Reshaping a minibinder for a Burkholderia Fe-S protein

The surface this binder covers is a patchwork of helix, strand and loop on an Fe-S-cluster containing protein from Burkholderia sp. JKS000303, with nonpolar side chains lying among charged ones. The 68-residue binder meets it with an opening loop and two helices. All structures and binding changes here are computed, not measured in the lab.

Target sequence: MALRVGLDPNKQCGGCTVCCEALNIDTPELKKDAGVMCQNACEAGCSIYENRPDVCRTWYCLWRRIPDMPENCRPDKVRVLFSLDQHLPPRNPFERLYITVRALDDTADWDRPEVSPVIGMLAQISPIPVWLSFQGNKRLLSPPLDVGNAIMKNLPPTDAAQAEQIALWRQRLMRF

Starting binder: QYVPKPIDASWLREMLKEFDKKMKRFEKKYKKLKKKGKTEKDKEELKRLKFAMKLLKHLKEELEALLN

The two are predicted to dock like this:
């Protein structure tokens, strides 16, 4: 069992059940397709919290895991879920390890004043890709889409600034 | 062309170095601005840098956990 170092003891999921909606759970105790609200979710949170399946006890969204994300960015309040993800097997170089920013209801929620600065910061600072996701469809945010396309399609750079970004991301990705 | 591979420890260690490089750059910016920053705009930028460094730190910790 991997213990999650850095969980903020002052941050609680409370009434948030977004992961109860988002997770695919397929265990003898509980079966739930991704995107379907869990039968154990209620207004106050998870009704079986102390007896959650292992996947629910070991997976946490980035809001819960990162102490400095504001309380008002809780996924149920803003309807945006931040997560660290992998696609197994990866379908392209940008799906090996990445951050997903999932809009649960409406892509306009990415622009909320509580949310957009966090998205922008992640896109600016993250050495791993950042994807925007809505209704099962993803769009690359970092690297910028034109850089990502140039890498995936092996296109020549359009200018020196793009060439620098392409070289940087190729170095990160080609170590694969 | 790129042929994606599963995550392995060698790749993770190289990626963690990228996080360290970013952290050092932000630390330099923070110290420089804190020494000279006087305006409300400067105070806002210090808050941004502090948040960026904390976010980067915790993302790095998430990746380190994958090595275990």
């Amino acid at each position: 069992m991997a213990l999650r170092v850095g969980l903020d003891p002052n941050k609680q999921c409370g009434g948030c059940t977004v992961c109860c909606e988002a997770l695919n759970i397929d265990t003898p105790e509980l079966k739930k397709d991704a995107g379907v609200m869990c039968q154990n979710a209620c207004e106050a949170g998870c009704s079986i919290y102390e007896n959650r399946p292992d996947v629910c006890r070991t997976w946490y969204c980035l809001w819960r895991r990162i102490p400095d994300m504001p309380e008002n960015c809780r996924p149920d309040k803003v309807r945006v879920l931040f997560s660290l993800d992998q696609h197994l097997p990866p379908r392209n170089p940008f799906e090996r390890l990445y951050i997903t920013v999932r809009a649960l209801d409406d892509t306009a929620d990415w622009d909320r004043p509580e949310v957009s600065p966090v998205i922008g910061m992640l896109a600016q600072i993250s050495p791993i890709p950042v994807w925007l996701s809505f209704q099962g469809n993803k769009r690359l945010l970092s690297p910028p889409l034109d850089v990502g396309n140039a890498i995936m399609k092996n296109l020549p750079p359009t200018d020196a600034a793009q060439a620098e970004q392409i070289a940087l991301w190729r170095q990160r990705l080609m170590r694969f | 062309q790129y042929v994606p591979k599963p995550i392995d420890a060698s790749w993770l260690r190289e990626m963690l170095k990228e996080f360290d490089k970013k952290m050092k750059r932000f630390e330099k910016k923070y110290k420089k601005l804190k020494k000279k920053g006087k305006t409300e705009k400067d105070k806002e930028e210090l808050k941004r840098l502090k948040f960026a460094m904390k976010l980067l730190k915790h993302l790095k910790e998430e990746l380190e956990a994958l090595l275990n």

Substitutions are always in the binder. Each variant is compared with the parent, the best design so far, and when substitutions come together, their separate effects can only be inferred.

Imagine a variant that differs from the parent only by I7R, W11S and A65Q. How would its affinity compare? It is predicted to be lower. Loop residue Ile7 and first-helix Trp11 both rest against target Arg96 and Leu97. Arg7 brings a like charge near Arg96, while little Ser11 touches Arg175 instead. The binder shifts, and its Met15 loses its contacts, suggesting that the nonpolar fit has loosened.

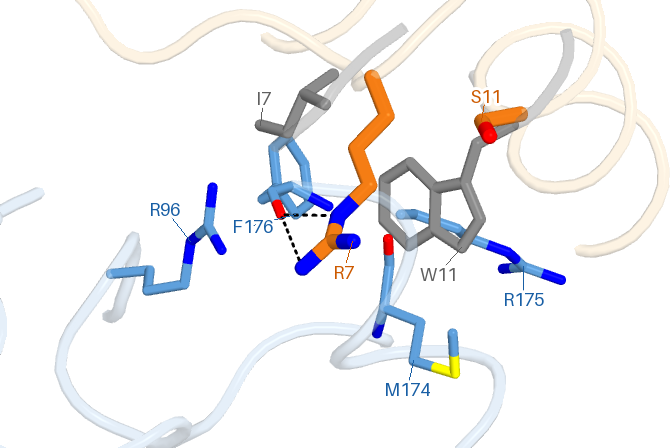
I7R and W11S near target Arg96, Arg175 and Phe176, with old side chains gray, new ones orange and target residues blue. Here and below, any dashes link polar atoms that lie close in one sampled model; only those that persist from model to model count as bonds in the text.

Do Y2M, W11Q and L59Y tend to improve or spoil binding? They are predicted to spoil it badly, and no reliable placement emerges. In the parent, Tyr2 touches target Pro93, and second-helix Leu59 nestles against target Leu62, Ile66 and Ile99. Tyrosine may be too bulky there, though Trp11 also loses its rings.

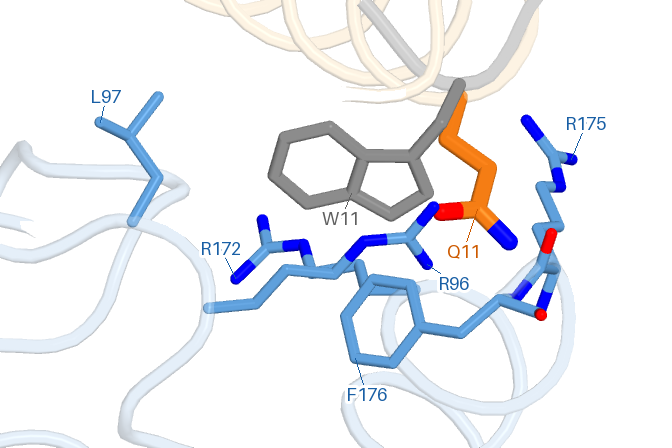
W11Q laid onto the parent's pose, near target Arg96, Leu97 and Arg172.

Relative to the parent, would K5Y, E14D and E61D raise or lower binding? The prediction is that they lower it. Tyr5 leans on target Leu88, replacing a backbone hydrogen bond to Arg96. Asp14 gains a salt bridge to target Arg175, while position 61 still has no steady partner. Binder Ile7, Trp11 and Met15 each lose a contact, which may outweigh these gains.

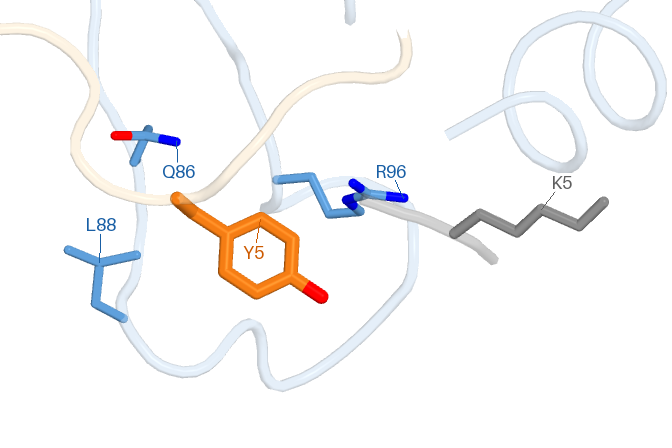
K5Y beside target Gln86, Leu88 and Arg96.

Is the variant with E18M, E62K and L63F a gain or a loss? Seemingly a large loss, with no dependable pose predicted. Binder Glu18 and Glu62 form salt bridges with target Arg172 and Arg65. Methionine removes one charge and lysine reverses the other, while phenylalanine may crowd the spot Leu63 occupies against target Leu84, Leu97 and Ile128.

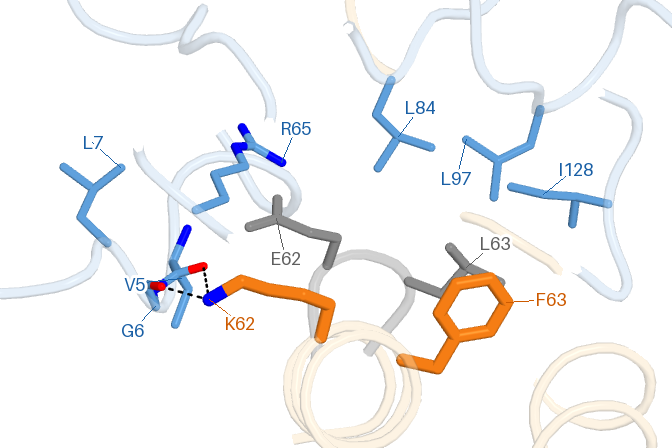
E62K and L63F near target Arg65, Leu84, Leu97 and Ile128.

Suppose the parent takes H58I, L59S and L66H. What becomes of its affinity? Predicted affinity falls sharply, and the binder finds no convincing position. His58 lies against target Ile66 and Pro67, and Leu66 against target Leu97. Exchanging two leucines for polar residues probably strips the second helix of much of its greasy face.

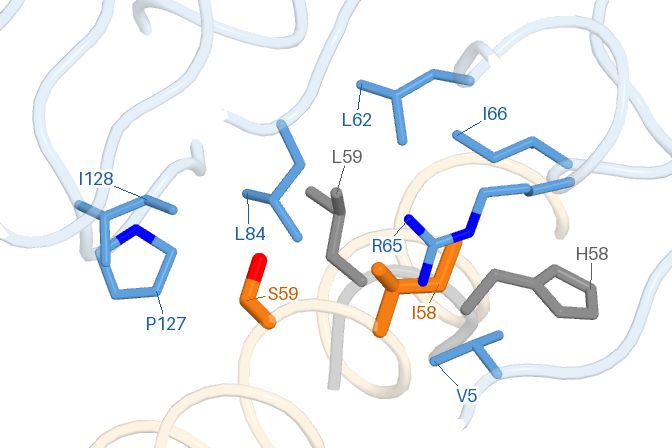
H58I and L59S near target Leu62, Arg65 and Ile66.

Would W11F, F26H and A52Y help or harm binding? They are expected to harm it greatly, leaving the pose uncertain. Phenylalanine lacks the ring NH that lets tryptophan donate a hydrogen bond, and Trp11 has one to the backbone of target Arg172. Histidine is a more polar partner for target Ile125, and tyrosine may not fit where Ala52 meets target Met121.

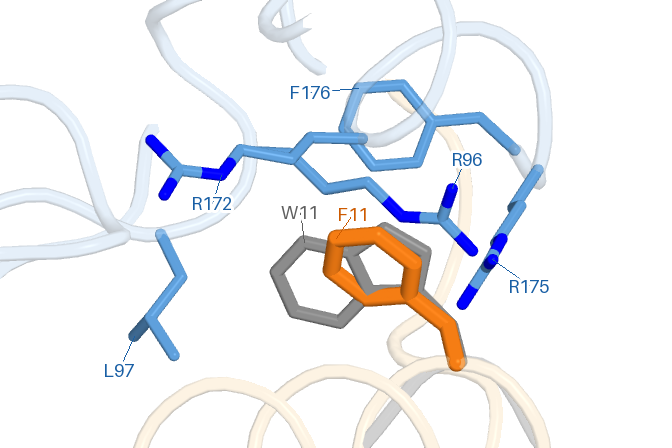
W11F laid onto the parent's pose, near target Arg96, Leu97 and Arg172.

Should V3A, L59I and L63F move binding up or down? Far down, by prediction, with no trustworthy pose. Val3 has no steady contact, so suspicion falls on the two leucines. Both replacements are nonpolar, which suggests that shape matters as well as greasiness against target Ile99 and Leu84.

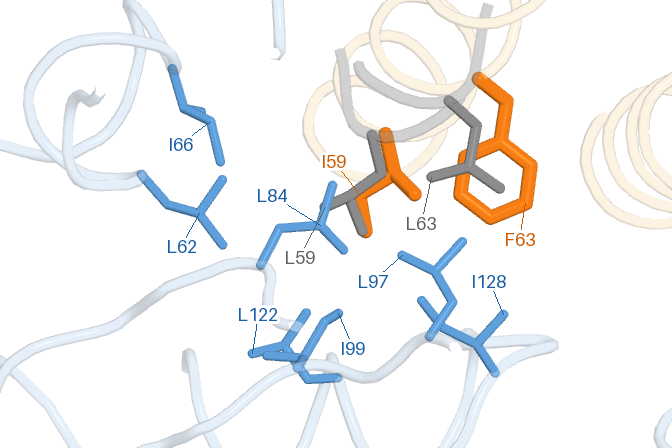
L59I and L63F among target Ile66, Leu84, Ile99 and Ile128.

Do M15L, K22E and K54R amount to a gain or a loss? A predicted gain, and this variant becomes the parent. Leu15 keeps only target Ile128 of methionine's three partners, Glu22 gives up a hydrogen bond to the backbone of target Gln124, and Arg54 preserves the salt bridge to target Asp68. Binder Trp11 and Glu18 also lose their polar links to Arg172, so the contacts do not explain the improvement.

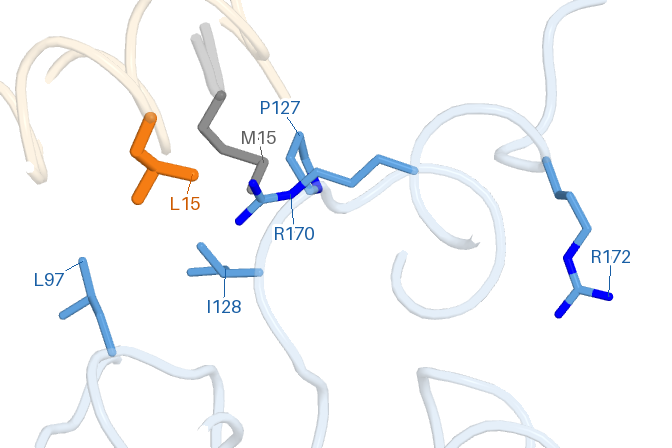
M15L near target Pro127, Ile128 and Arg172.

Picture this parent with W11Y, L12S and E62Y. How does affinity compare? It is modelled as lower. Tyr11 keeps target Arg96 but loses Leu97, which Leu12 also grazes and Ser12 does not. Tyr62 trades the salt bridge with target Arg65 for contact with Leu3 and Leu84. The binder shifts, apparently at the cost of its second helix's hold on target Ile99, Leu122 and Ile125.

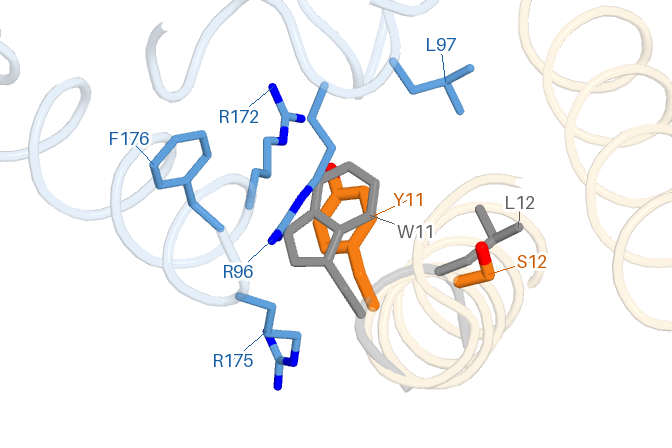
W11Y and L12S near target Arg96 and Leu97.

Do R25K, F51M and E62D tend to improve or spoil binding? They seem to do neither in the prediction, so the parent stays. Position 25 has no steady contact either way. Met51 holds target Met121 but releases Asp68, and the shorter Asp62 still pairs with target Arg65. Preserving each side chain's character may be why a shift in pose is tolerated.

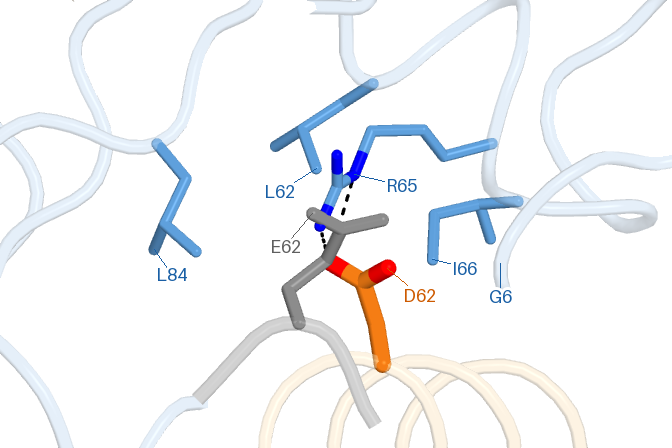
E62D beside target Arg65 and Ile66.

Would Y2K, F19L and K29A raise or lower binding? Lower it, according to the prediction. Lys2 reaches target Val55 and Trp59, and position 29 stays uninvolved. Leu19 keeps target Pro127 but loses the contact phenylalanine makes with Ile128. The shifted binder regains its links to target Arg172, yet its Leu15, Leu59 and Leu63 each lose a nonpolar partner, perhaps the greater cost.

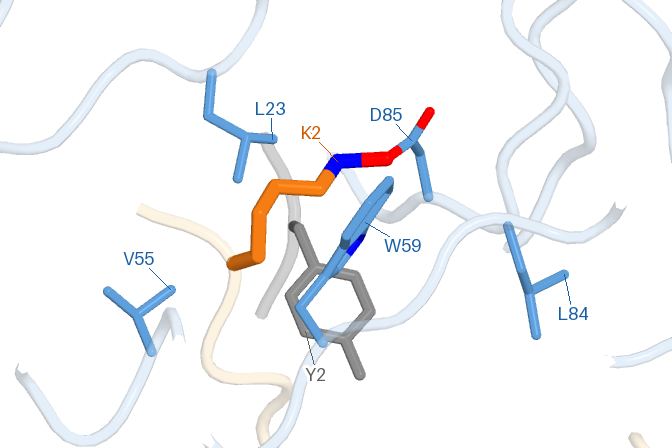
Y2K near target Val55 and Trp59.

Is the combination Q1W, L59F and E62Y a gain or a loss? A heavy predicted loss. Trp1 finds target Asp85, Phe59 adds target Leu62 to its Ile99 contact, and Tyr62 touches target Arg65 without a salt bridge. Two new rings on the second helix may wedge it out of place, since binder Leu63 parts from target Leu84 and Leu97.

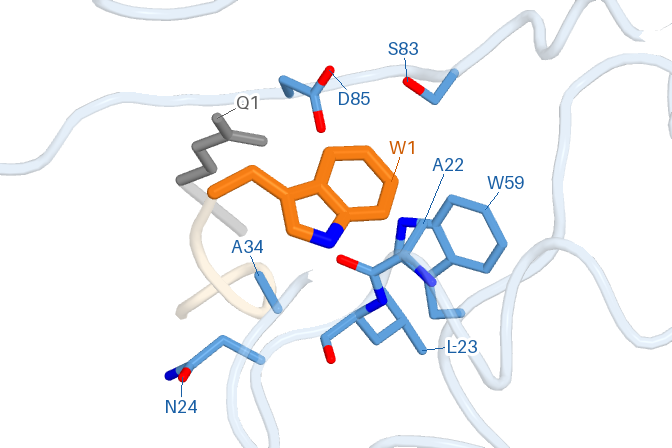
Q1W near target Trp59 and Asp85.

Imagine the parent with Q1T, R54P and L59M. Is affinity higher or lower? Much lower, as computed. Position 1 stays free of steady contact, and Met59 keeps target Ile99 while adding Ser126. Pro54 cannot form the salt bridge to target Asp68 and, lacking a backbone NH, may strain the helix. Binder Leu66 also loses target Leu97.

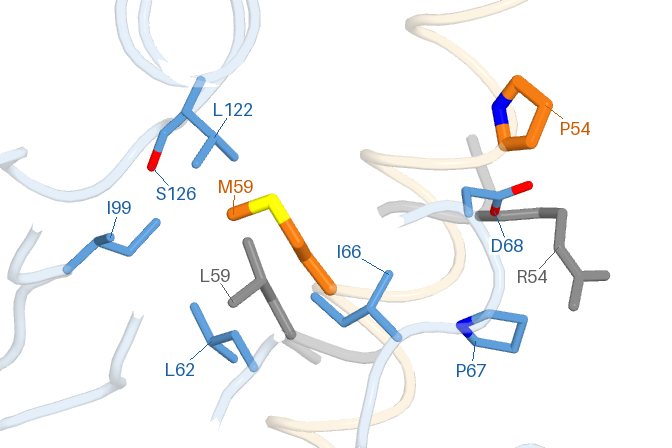
R54P and L59M near target Asp68, Ile99 and Ser126.

Would Y2L, V3G and F51K improve or spoil binding? They are predicted to improve it, and all three are carried forward. Whereas Tyr2 only skims target Val55, Leu2 settles against Tyr60, Leu84, Asp85 and Gln86, with a backbone hydrogen bond to Thr58. Flexible Gly3 may let the loop lie this way. That could offset Lys51 losing target Asp68 and only brushing Met121.

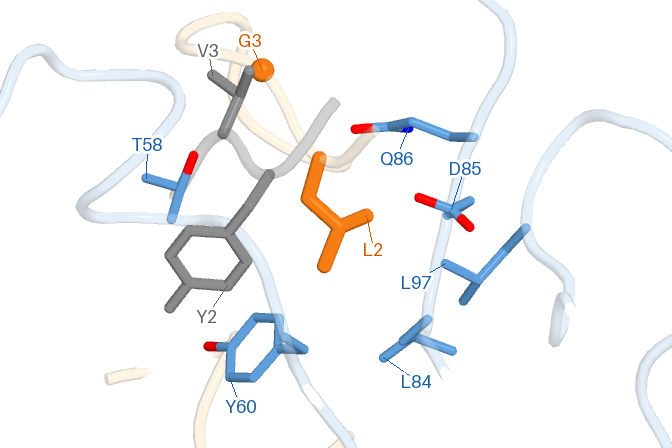
Y2L and V3G near target Thr58, Tyr60, Leu84 and Gln86.

Are I7V, L56M and E62Q expected to raise or lower binding? Raise it, most likely, making this the new parent. In this parent's model Glu62 merely touches target Arg65. Gln62, whose amide can both donate and accept hydrogen bonds, bonds to Arg65 and to the backbones of Gly6 and Arg65, a plausible source of the gain. Met56 meets target Ile125 instead of Pro127, Val7 remains peripheral, and Trp11 recovers its bond to target Arg172.

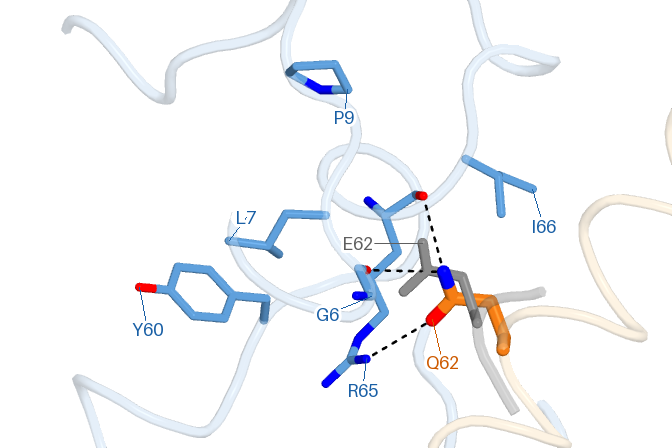
E62Q near target Gly6, Arg65 and Ile66.

Do V7A, L15I and F26Y come out as a gain or a loss? Seemingly a loss in predicted binding. Ala7 gives up a faint contact, while Tyr26 keeps target Ile125 and adds a hydrogen bond to Gln124. Ile15, branched closer to the backbone than leucine, keeps target Arg172 but loses Pro127. This may unsettle the first helix, where Trp11 loses its hydrogen bond.

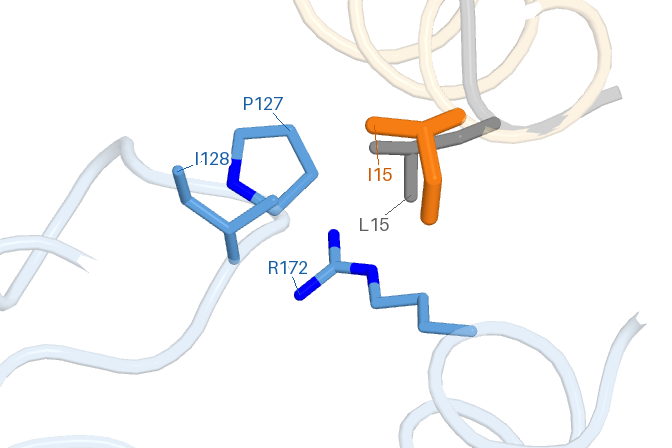
L15I near target Pro127, Ile128 and Arg172.

Suppose the variant carries P6G, W11E and R48H. How does its affinity compare? It is predicted to be roughly unchanged, and the parent stays. Glu11 leaves target Arg96 and Leu97 for Met174 and Arg175, bonding to the latter's backbone. His48 gains firmer contact with target Met121 and a hydrogen bond to Gln124, while position 6 stays marginal. These contacts may compensate, so tryptophan does not appear indispensable.

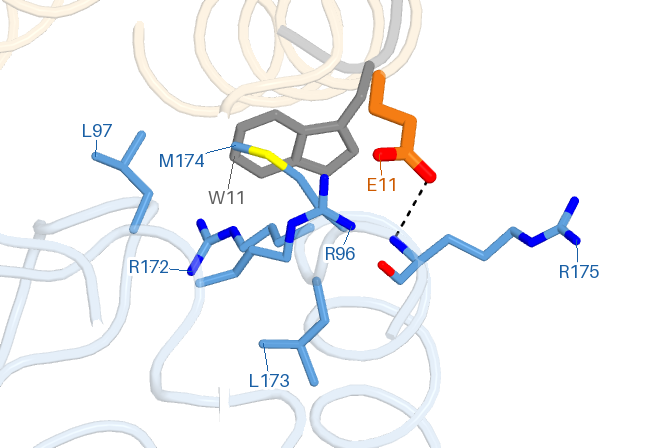
W11E near target Arg96, Leu97, Met174 and Arg175.

Do F19N, A52S and Q62W tend to improve or spoil binding? They spoil predicted binding severely, and the binder adopts a different pose. Asn19 loses target Pro127, and Ser52 leaves target Met121 to bond with Gln171. Trp62 abandons glutamine's hydrogen bonds for nonpolar target residues including Ile99 and Ile128. Two more polar side chains and one bulky ring probably suit the original arrangement poorly.

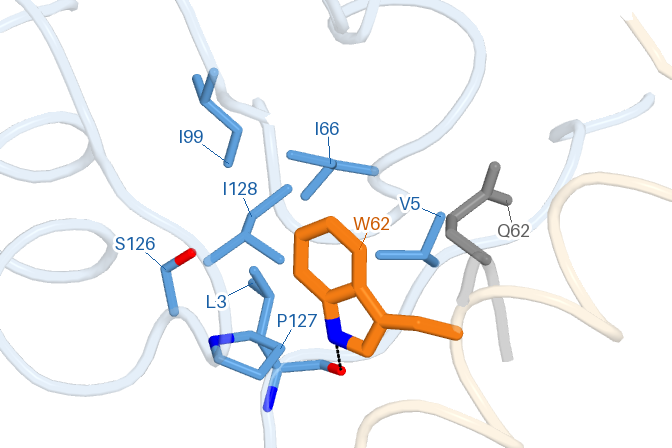
Q62W near target Val5, Ile99, Pro127 and Ile128.

The best design overall carries Y2L, V3G, I7V, M15L, K22E, F51K, K54R, L56M and E62Q. Its interface is confidently modelled, and it is predicted to bind far better than the start.

Final binder: QLGPKPVDASWLRELLKEFDKEMKRFEKKYKKLKKKGKTEKDKEELKRLKKAMRLMKHLKEQLEALLN

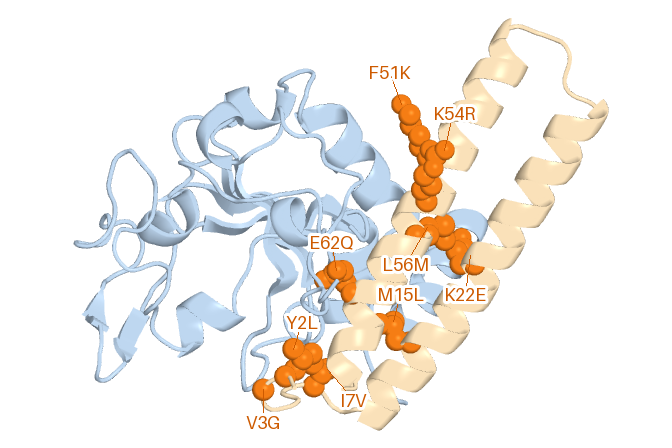
The final complex, with the target pale blue, the binder pale orange and side chains that differ from the start as orange spheres.

What does this target want from a binder? The predictions favor a closely fitted nonpolar face. On the first helix, Leu15 and Phe19 cover target Pro127, and Phe26 covers Ile125. On the second, small Ala52 with Leu55, Met56 and Leu59 meets the target stretch from Met121 to Ser126, and Leu66 meets Leu97. Around this face they favor polar partners: Glu18 for target Arg172, His58 for Asp68, and glutamine at 62 for Gly6 and Arg65. Trp11 supplies both packing and a hydrogen bond, although one variant with glutamate there holds level.

The predictions argue against replacing Leu59, putting phenylalanine at 63, lysine or a large ring at 62, or proline at 54. Every variant with one of these fares worse, though always alongside other substitutions. Above all, they disfavor adding contacts at the price of unseating the helices from their nonpolar partners.